The starting design is a helical minibinder of 66 residues that lays its second and third helices against arsenate reductase.

Target sequence: MKLKVLFVCTHNSARSQMAEAFLNALYGERFEAFSAGTHPGTLNPYVVRAMKEIGIDLSNNKTKSVTEFKGKRFDYVVTVCDQAKEECPYFPGALQYIHKGFEDPSTFTGSDEEIMERVRKLRDEIEQWVMETFRKI

Starting design: QTREELLRRYRAMLREIRRLFKSASEDVKEHVRALRRRMRRAMRRGDVRSAVLLARFAIKMQRYFQ

Structure prediction before any mutation:
């Protein structure tokens, strides 16, 4: 039976989407990952592009509110930005709450290429963090 | 990418996975075995793209925890 993990950020447009995809890909035999936002927005097109570069197609993913998950049980709840840590509702039965804040890519400025370079670094940071964190859980 | 290109890439990735596996720790080996089972399932249904993606993760994991 797989352990269920909910990744929460503010908009569910970037960081939580990437973390969900990485956990399912890296450790999908042991984990089933989901993502949601406290204030759901739209998929970040730079993030969709950066993930597609490594073979992960997020373009059909939906952004979802944490309220859609109320009443569902998760073994781990992971907040990936400080606002989500403050606003995430309580999920009874979680074995552990984990917090790891990542930069908000909506704040990246510059040329298309400069933004993409920063988004790729963020993508790689999230991938590495997921690999490390869930290796021995 | 063409199916033939994906298959060539997949075969090369399998060689790298086998090479890295020898020095991997037991918990990393278990994760790689799980990824390889999923890779074989993808290949049985003709889904070479999924197999290549999973192979990428098997390589990255082994390199990162080396």
């Amino acid at each position: 039976m797989k352990l269920k993990v909910l990744f929460v950020c503010t908009h569910n447009s970037a960081r939580s989407q990437m973390a969900e995809a990485f956990l399912n890909a890296l450790y999908g035999e042991r984990f089933e990952a989901f993502s949601a936002g406290t204030h759901p927005g739209t998929l970040n097109p730079y993030v969709v592009r950066a993930m597609k570069e490594i073979g992960i197609d997020l373009s059909n993913n939906k952004t979802k509110s944490v309220t859609e998950f109320k009443g569902k049980r998760f073994d781990y709840v992971v907040t990936v930005c400080d606002q989500a840590k403050e606003e995430c509702p309580y999920f009874p039965g979680a074995l552990q709450y984990i917090h790891k804040g990542f930069e908000d890519p909506s704040t990246f400025t510059g040329s298309d290429e400069e933004i993409m370079e920063r988004v790729r670094k963020l993508r790689d940071e999230i991938e590495q963090w997921v690999m490390e964190t869930f290796r021995k859980i | 990418q063409t199916r033939e290109e994906l298959l060539r890439r997949y075969r090369a990735m399998l060689r790298e996975i086998r090479r890295l596996f020898k020095s991997a720790s037991e918990d990393v080996k278990e994760h790689v075995r799980a990824l390889r089972r999923r890779m074989r399932r993808a290949m049985r249904r003709g889904d070479v793209r999924s197999a290549v993606l999973l192979a990428r993760f098997a390589i990255k994991m082994q390199r990162y925890f080396q």

All structures and effects described here come from computational prediction, and none has been confirmed by experiment.

Helix 3 supplies most of the nonpolar contact. Its F57 nestles among target F22, A25, L26, I56 and E127, while its Y64 and F65 cover the surface around target M131 and E132. Salt bridges border these contacts: binder R56 and K60 pair with target E127, and from helix 2, D27 reaches target R135 while R37 and R41 reach target E29. Each mutant is made from the working design, the best so far, and compared with it.

Incorporating L53->K is predicted to reduce affinity sharply. The leucine, on helix 3, rests against target G55 and I56, whereas the lysine mutant cannot be placed reliably on the target. A charged amine is probably a poor substitute for a hydrocarbon surface against this loop. Leucine stays.

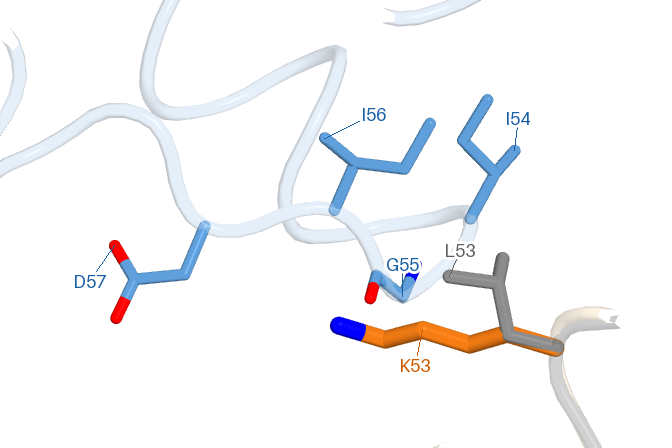
L53->K overlaid on the earlier pose, with the old side chain gray, the new one orange, and target I54, G55, I56 and D57 blue. These views use one predicted model apiece and draw its polar contacts as dashes; the text goes by what most predictions agree on, which may be fewer bonds.

The V28->A mutant shows essentially unchanged binding in the prediction. The valine, on helix 2, only grazes target R135, and alanine makes no lasting contact. Elsewhere, binder S25 loses its hydrogen bond to target R135 and binder R56 gains a salt bridge to target D124. Position 28 appears peripheral, and the substitution is not kept.

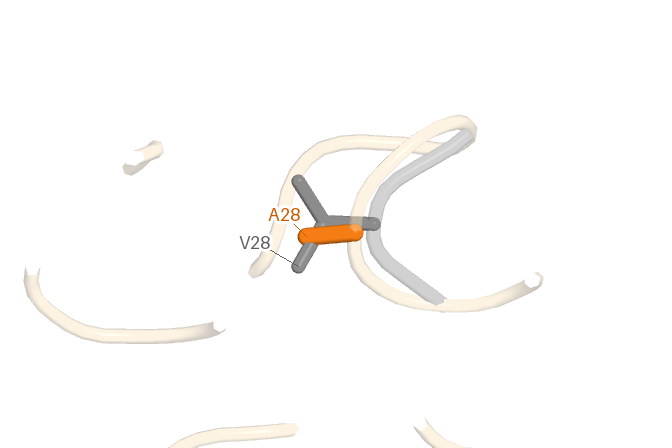
V28->A with the old binder overlaid on the new pose and no target residue near enough to draw.

Once V28->I, R38->H, K60->Y and Y64->L are combined, binding is expected to fall far below that of the working design. Binder R38 ordinarily hydrogen bonds to the backbone of target N24 and A25, binder K60 pairs with target E127, and binder Y64 hydrogen bonds to target Q128 and E132. The mutant has no dependable binding mode and is dropped. Replacing these polar groups together may be the cause, but no single substitution can be blamed.

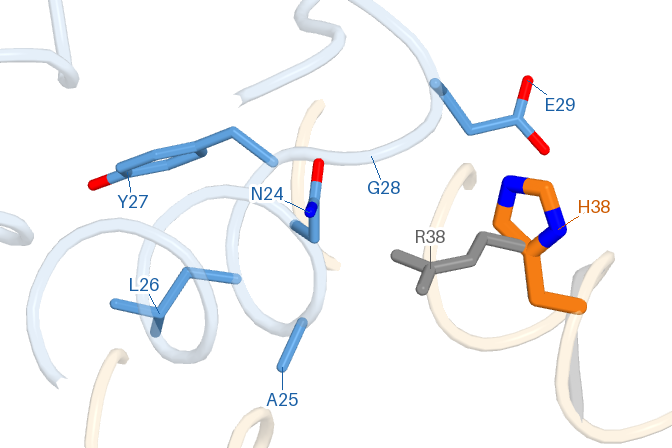
R38->H overlaid on the earlier pose, beside target residues N24 through E29.

The mutant carrying R56->L and F57->L is modelled to bind much less tightly than the working design. Leucine 56 gives up the salt bridge to target E127 and scarcely reaches target I54. Leucine 57 holds on to target A25 and L26 but loses F22, I56 and E127. Charge and bulk leave helix 3 together, so their costs cannot be separated. The pair is set aside.

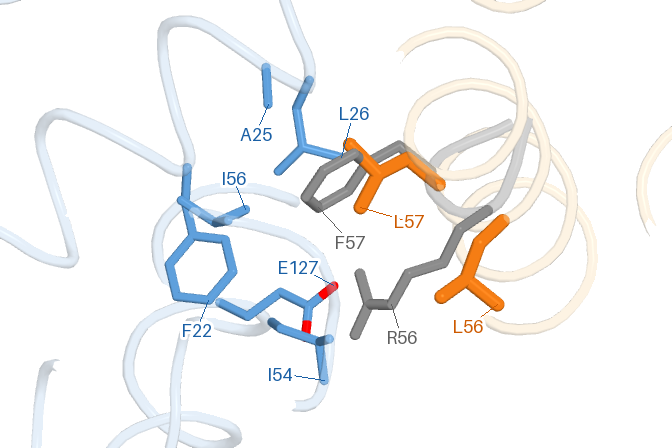
F57->L and R56->L with target F22, A25, L26, I54, I56 and E127.

Predicted affinity after F57->I and F65->Y stands far below that of the working design. One substitution puts a branched side chain in place of the ring near target F22 and L26; the other adds a hydroxyl to the ring lying on target M131, E132 and R135. Either could disturb the fit, but the modelled complex is too uncertain to show how. Neither is kept.

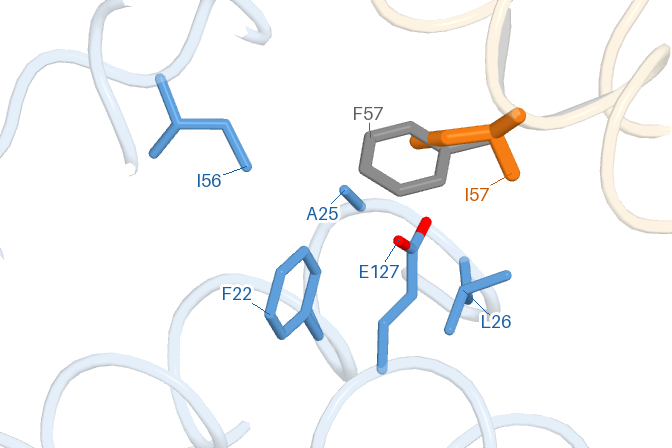
F57->I with target F22, A25, L26, I56 and E127.

Incorporating K29->R, H31->A, K60->R and M61->E is predicted to leave affinity about the same. Binder position 29 has no stable contact either way, and alanine 31 loses the histidine's hold on target Y27 and R135. Arginine 60 keeps the salt bridge to target E127 and also reaches target M131 and the D124 backbone. Glutamate 61 trades contact with target Y27 for a salt bridge to R135. Gains and losses plausibly cancel, and the working design stands.

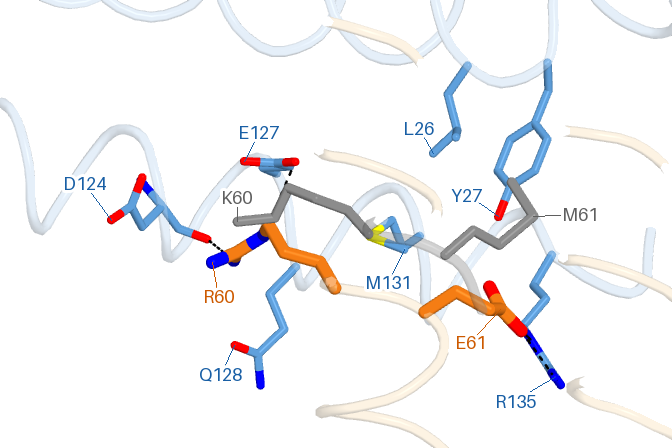
K60->R and M61->E with target Y27, D124, E127, M131 and R135.

The mutant with L53->M and M61->L shows improved predicted binding. Methionine 53 lies against target G55 and I56, as leucine did. Leucine 61 keeps contact with target Y27 and extends it to L26 and M131. Broader nonpolar coverage is a reasonable explanation, although neither substitution is tested alone. Both enter the working design.

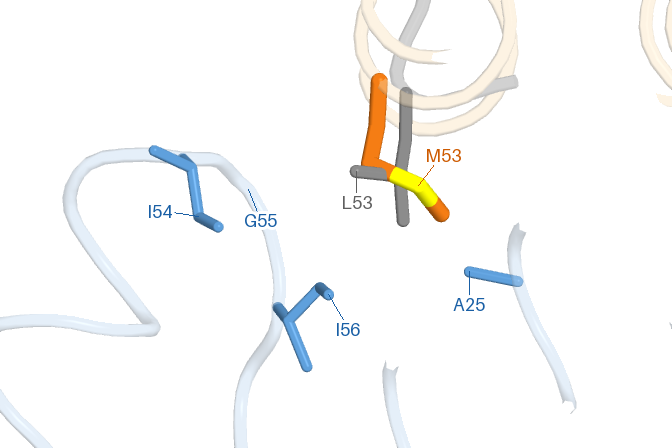
L53->M with target A25, I54, G55 and I56.

Once Y64->H is introduced, binding is expected to increase relative to the working design. Near the end of helix 3, either ring lies against target Q128, M131 and E132 and hydrogen bonds to E132. The contacts therefore do not explain the gain, though the smaller ring may suit this partly polar surface. Histidine is carried forward.

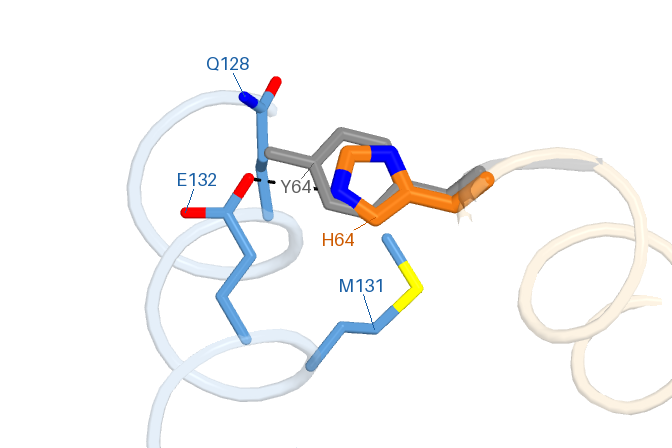
Y64->H with target Q128, M131 and E132.

The complex with the V28->D, L35->F, R38->A and F57->T mutant is computed to be much weaker than that of the working design. Binder V28 and L35 only brush the target, but alanine 38 cannot reproduce arginine's hydrogen bonds, and threonine 57 offers little to the hydrophobic patch around target F22 and L26. These are plausible causes, although no trustworthy arrangement emerges to confirm them. The set is discarded.

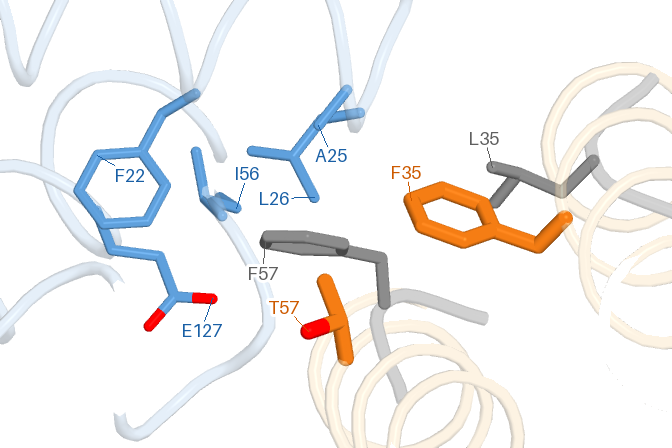
F57->T and L35->F with target F22, A25, L26, I56 and E127.

Modelled affinity after R38->M, M53->Q, L61->I and F65->M stands far below that of the working design. The set removes hydrogen bond donors to the backbone of target N24 and A25, brings an amide toward target G55 and I56, and reshapes the side chains beside target M131. The mutant's placement is unresolved, as is each substitution's share in the loss. None is retained.

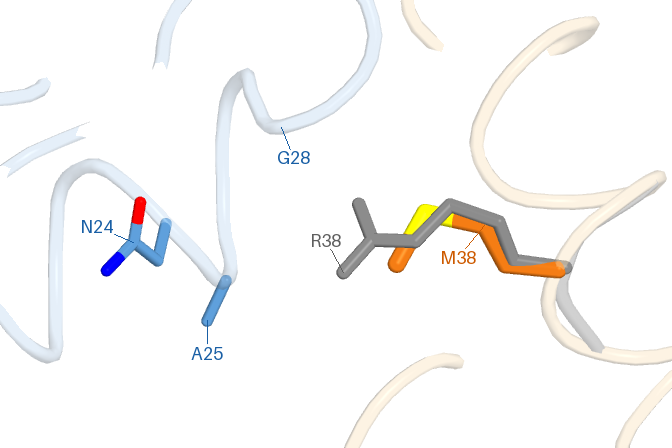
R38->M overlaid on the earlier pose, beside target N24, A25 and G28.

Incorporating S25->N, D27->N, A34->S and F57->H is expected to reduce affinity greatly. In the working design, S25 and D27 engage target R135, and A34 touches target E29. Asparagine 27 lacks the charge for a salt bridge, and histidine 57 presents a polar ring to a largely nonpolar patch. Either may help explain why no convincing complex is found. The working design is unchanged.

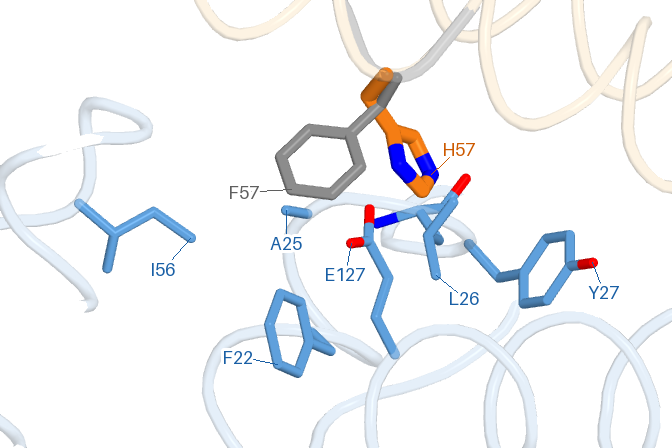
F57->H overlaid on the earlier pose, among target F22, A25, L26, Y27, I56 and E127.

The mutant with H31->T, L35->S, F57->L and K60->R shows stronger binding in the prediction. Threonine 31 stays against target Y27 but gives up hydrogen bonds to target E29 and the R135 backbone, and serine 35 loses a marginal contact. Leucine 57 meets target F22, A25 and L26, while arginine 60 preserves the pairing with target E127. Binder R38 also settles against target A25, but the contacts offer no clear account of the gain.

All four are carried forward. Position 57 evidently need not be aromatic, which suggests that the earlier loss with R56->L and F57->L owes something to the missing arginine or to the different surroundings.

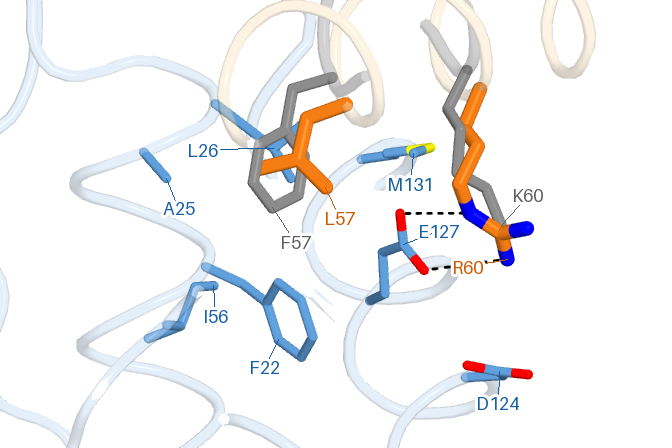
F57->L and K60->R with target F22, A25, L26, E127 and M131.

Once F65->E is made, binding is expected to decrease relative to the working design. Glutamate forms a salt bridge with target R135 but surrenders the ring's broad contact with target M131, E132 and R135. Binder L57 also parts from target F22, and binder L61 from target L26. The ion pair apparently does not repay the lost packing, so phenylalanine stays.

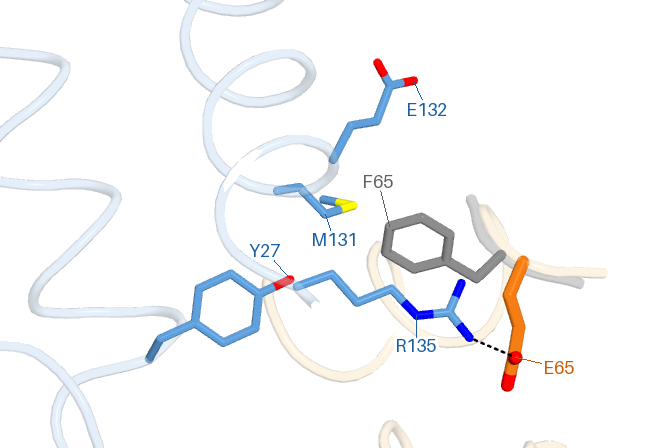
F65->E with target Y27, M131, E132 and R135.

The R38->F mutant is modelled to bind about as tightly as the working design. Arginine's hydrogen bonds to the backbone of target N24 and A25 give way to a ring resting on target G28 and E29. This helix 2 position seems able to exchange polar contact for packing on the adjacent loop. With no gain, arginine remains.

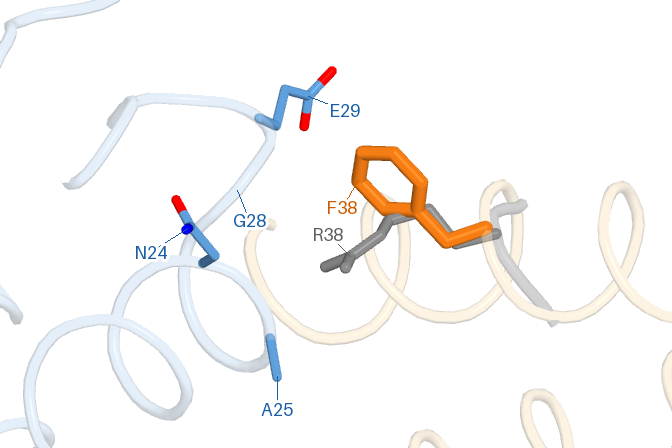
R38->F with target N24, A25, G28 and E29.

Computed affinity after D27->E, T31->H, R60->K and H64->Y stands far below that of the working design. The new residues keep their predecessors' target partners, although binder S25 loses its hydrogen bond to target R135 and binder L57 loses target F22. These small changes hardly explain so large a drop. Three substitutions undo parts of earlier improvements, so finer details of fit may matter. The set is rejected.

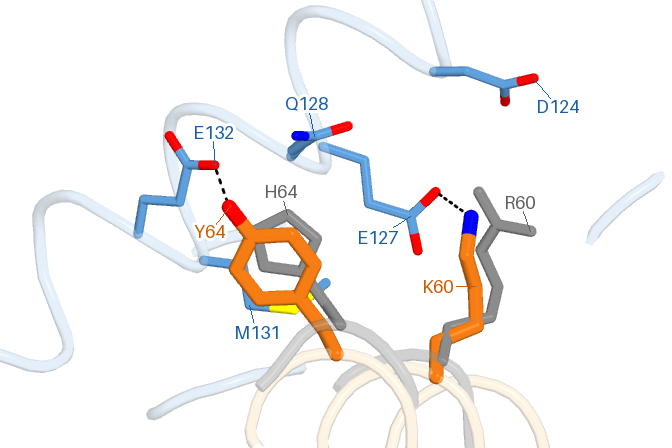
H64->Y and R60->K with target D124, E127, Q128, M131 and E132.

Incorporating D27->E, L54->D, R60->K and L61->W is predicted to weaken binding severely, leaving no well-defined complex. Tryptophan may be too bulky where binder L61 meets target L26 and Y27, and aspartate adds charge where binder L54 skims target A25. D27->E and R60->K conserve charge opposite target R135 and E127, but they also occur in the preceding mutant and cannot be assumed harmless. None is adopted.

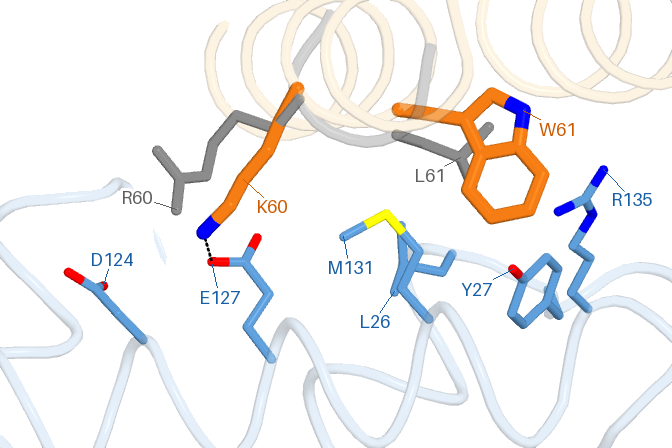
L61->W and R60->K with target L26, Y27, E127, M131 and R135.

The F65->L mutant shows greatly reduced predicted binding. Leucine still touches target R135 but no longer covers M131 and E132. Binder S25 loses its hydrogen bond to target R135, and binder L61 draws away from target L26. Hydrophobicity alone seems insufficient here; as with glutamate, the missing feature is probably the broad, flat ring. F65 is retained.

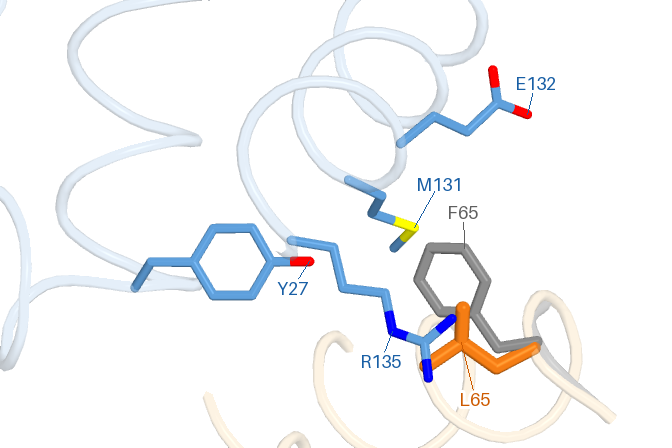
F65->L with target Y27, M131, E132 and R135.

The best design overall carries H31->T, L35->S, L53->M, F57->L, K60->R, M61->L and Y64->H. Its interface is modelled with confidence, and it is predicted to bind far better than the starting design.

Final design: QTREELLRRYRAMLREIRRLFKSASEDVKETVRASRRRMRRAMRRGDVRSAVMLARLAIRLQRHFQ

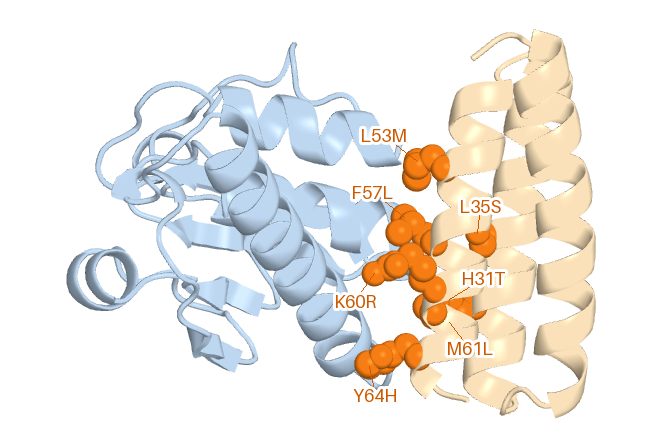
The final complex, with the target pale blue, the binder pale orange and side chains that differ from the start as orange spheres.

Against this target, the predictions favor a nonpolar stripe along binder helix 3: methionine 53 against target A25, G55 and I56, leucine 57 against target F22, A25 and L26, and leucine 61 against target L26 and Y27. Single substitutions give the clearest support to histidine 64, hydrogen bonded to target E132, and phenylalanine 65, spread across target M131, E132 and R135.

Around this stripe, the favored design pairs binder R60 with target E127, holds target R135 with binder S25 and D27, and rests binder T31 on target Y27 and binder R56 on target I54. These choices are supported only in combination. Binder position 38 accepts either arginine or phenylalanine.

The predictions argue against lysine at binder position 53 and against replacing the ring at 65 with leucine or glutamate. More tentatively, because other substitutions accompany them, they disfavor polar or beta-branched residues at 57, isoleucine or tryptophan at 61, and loss of charge at 27, 56 or 60.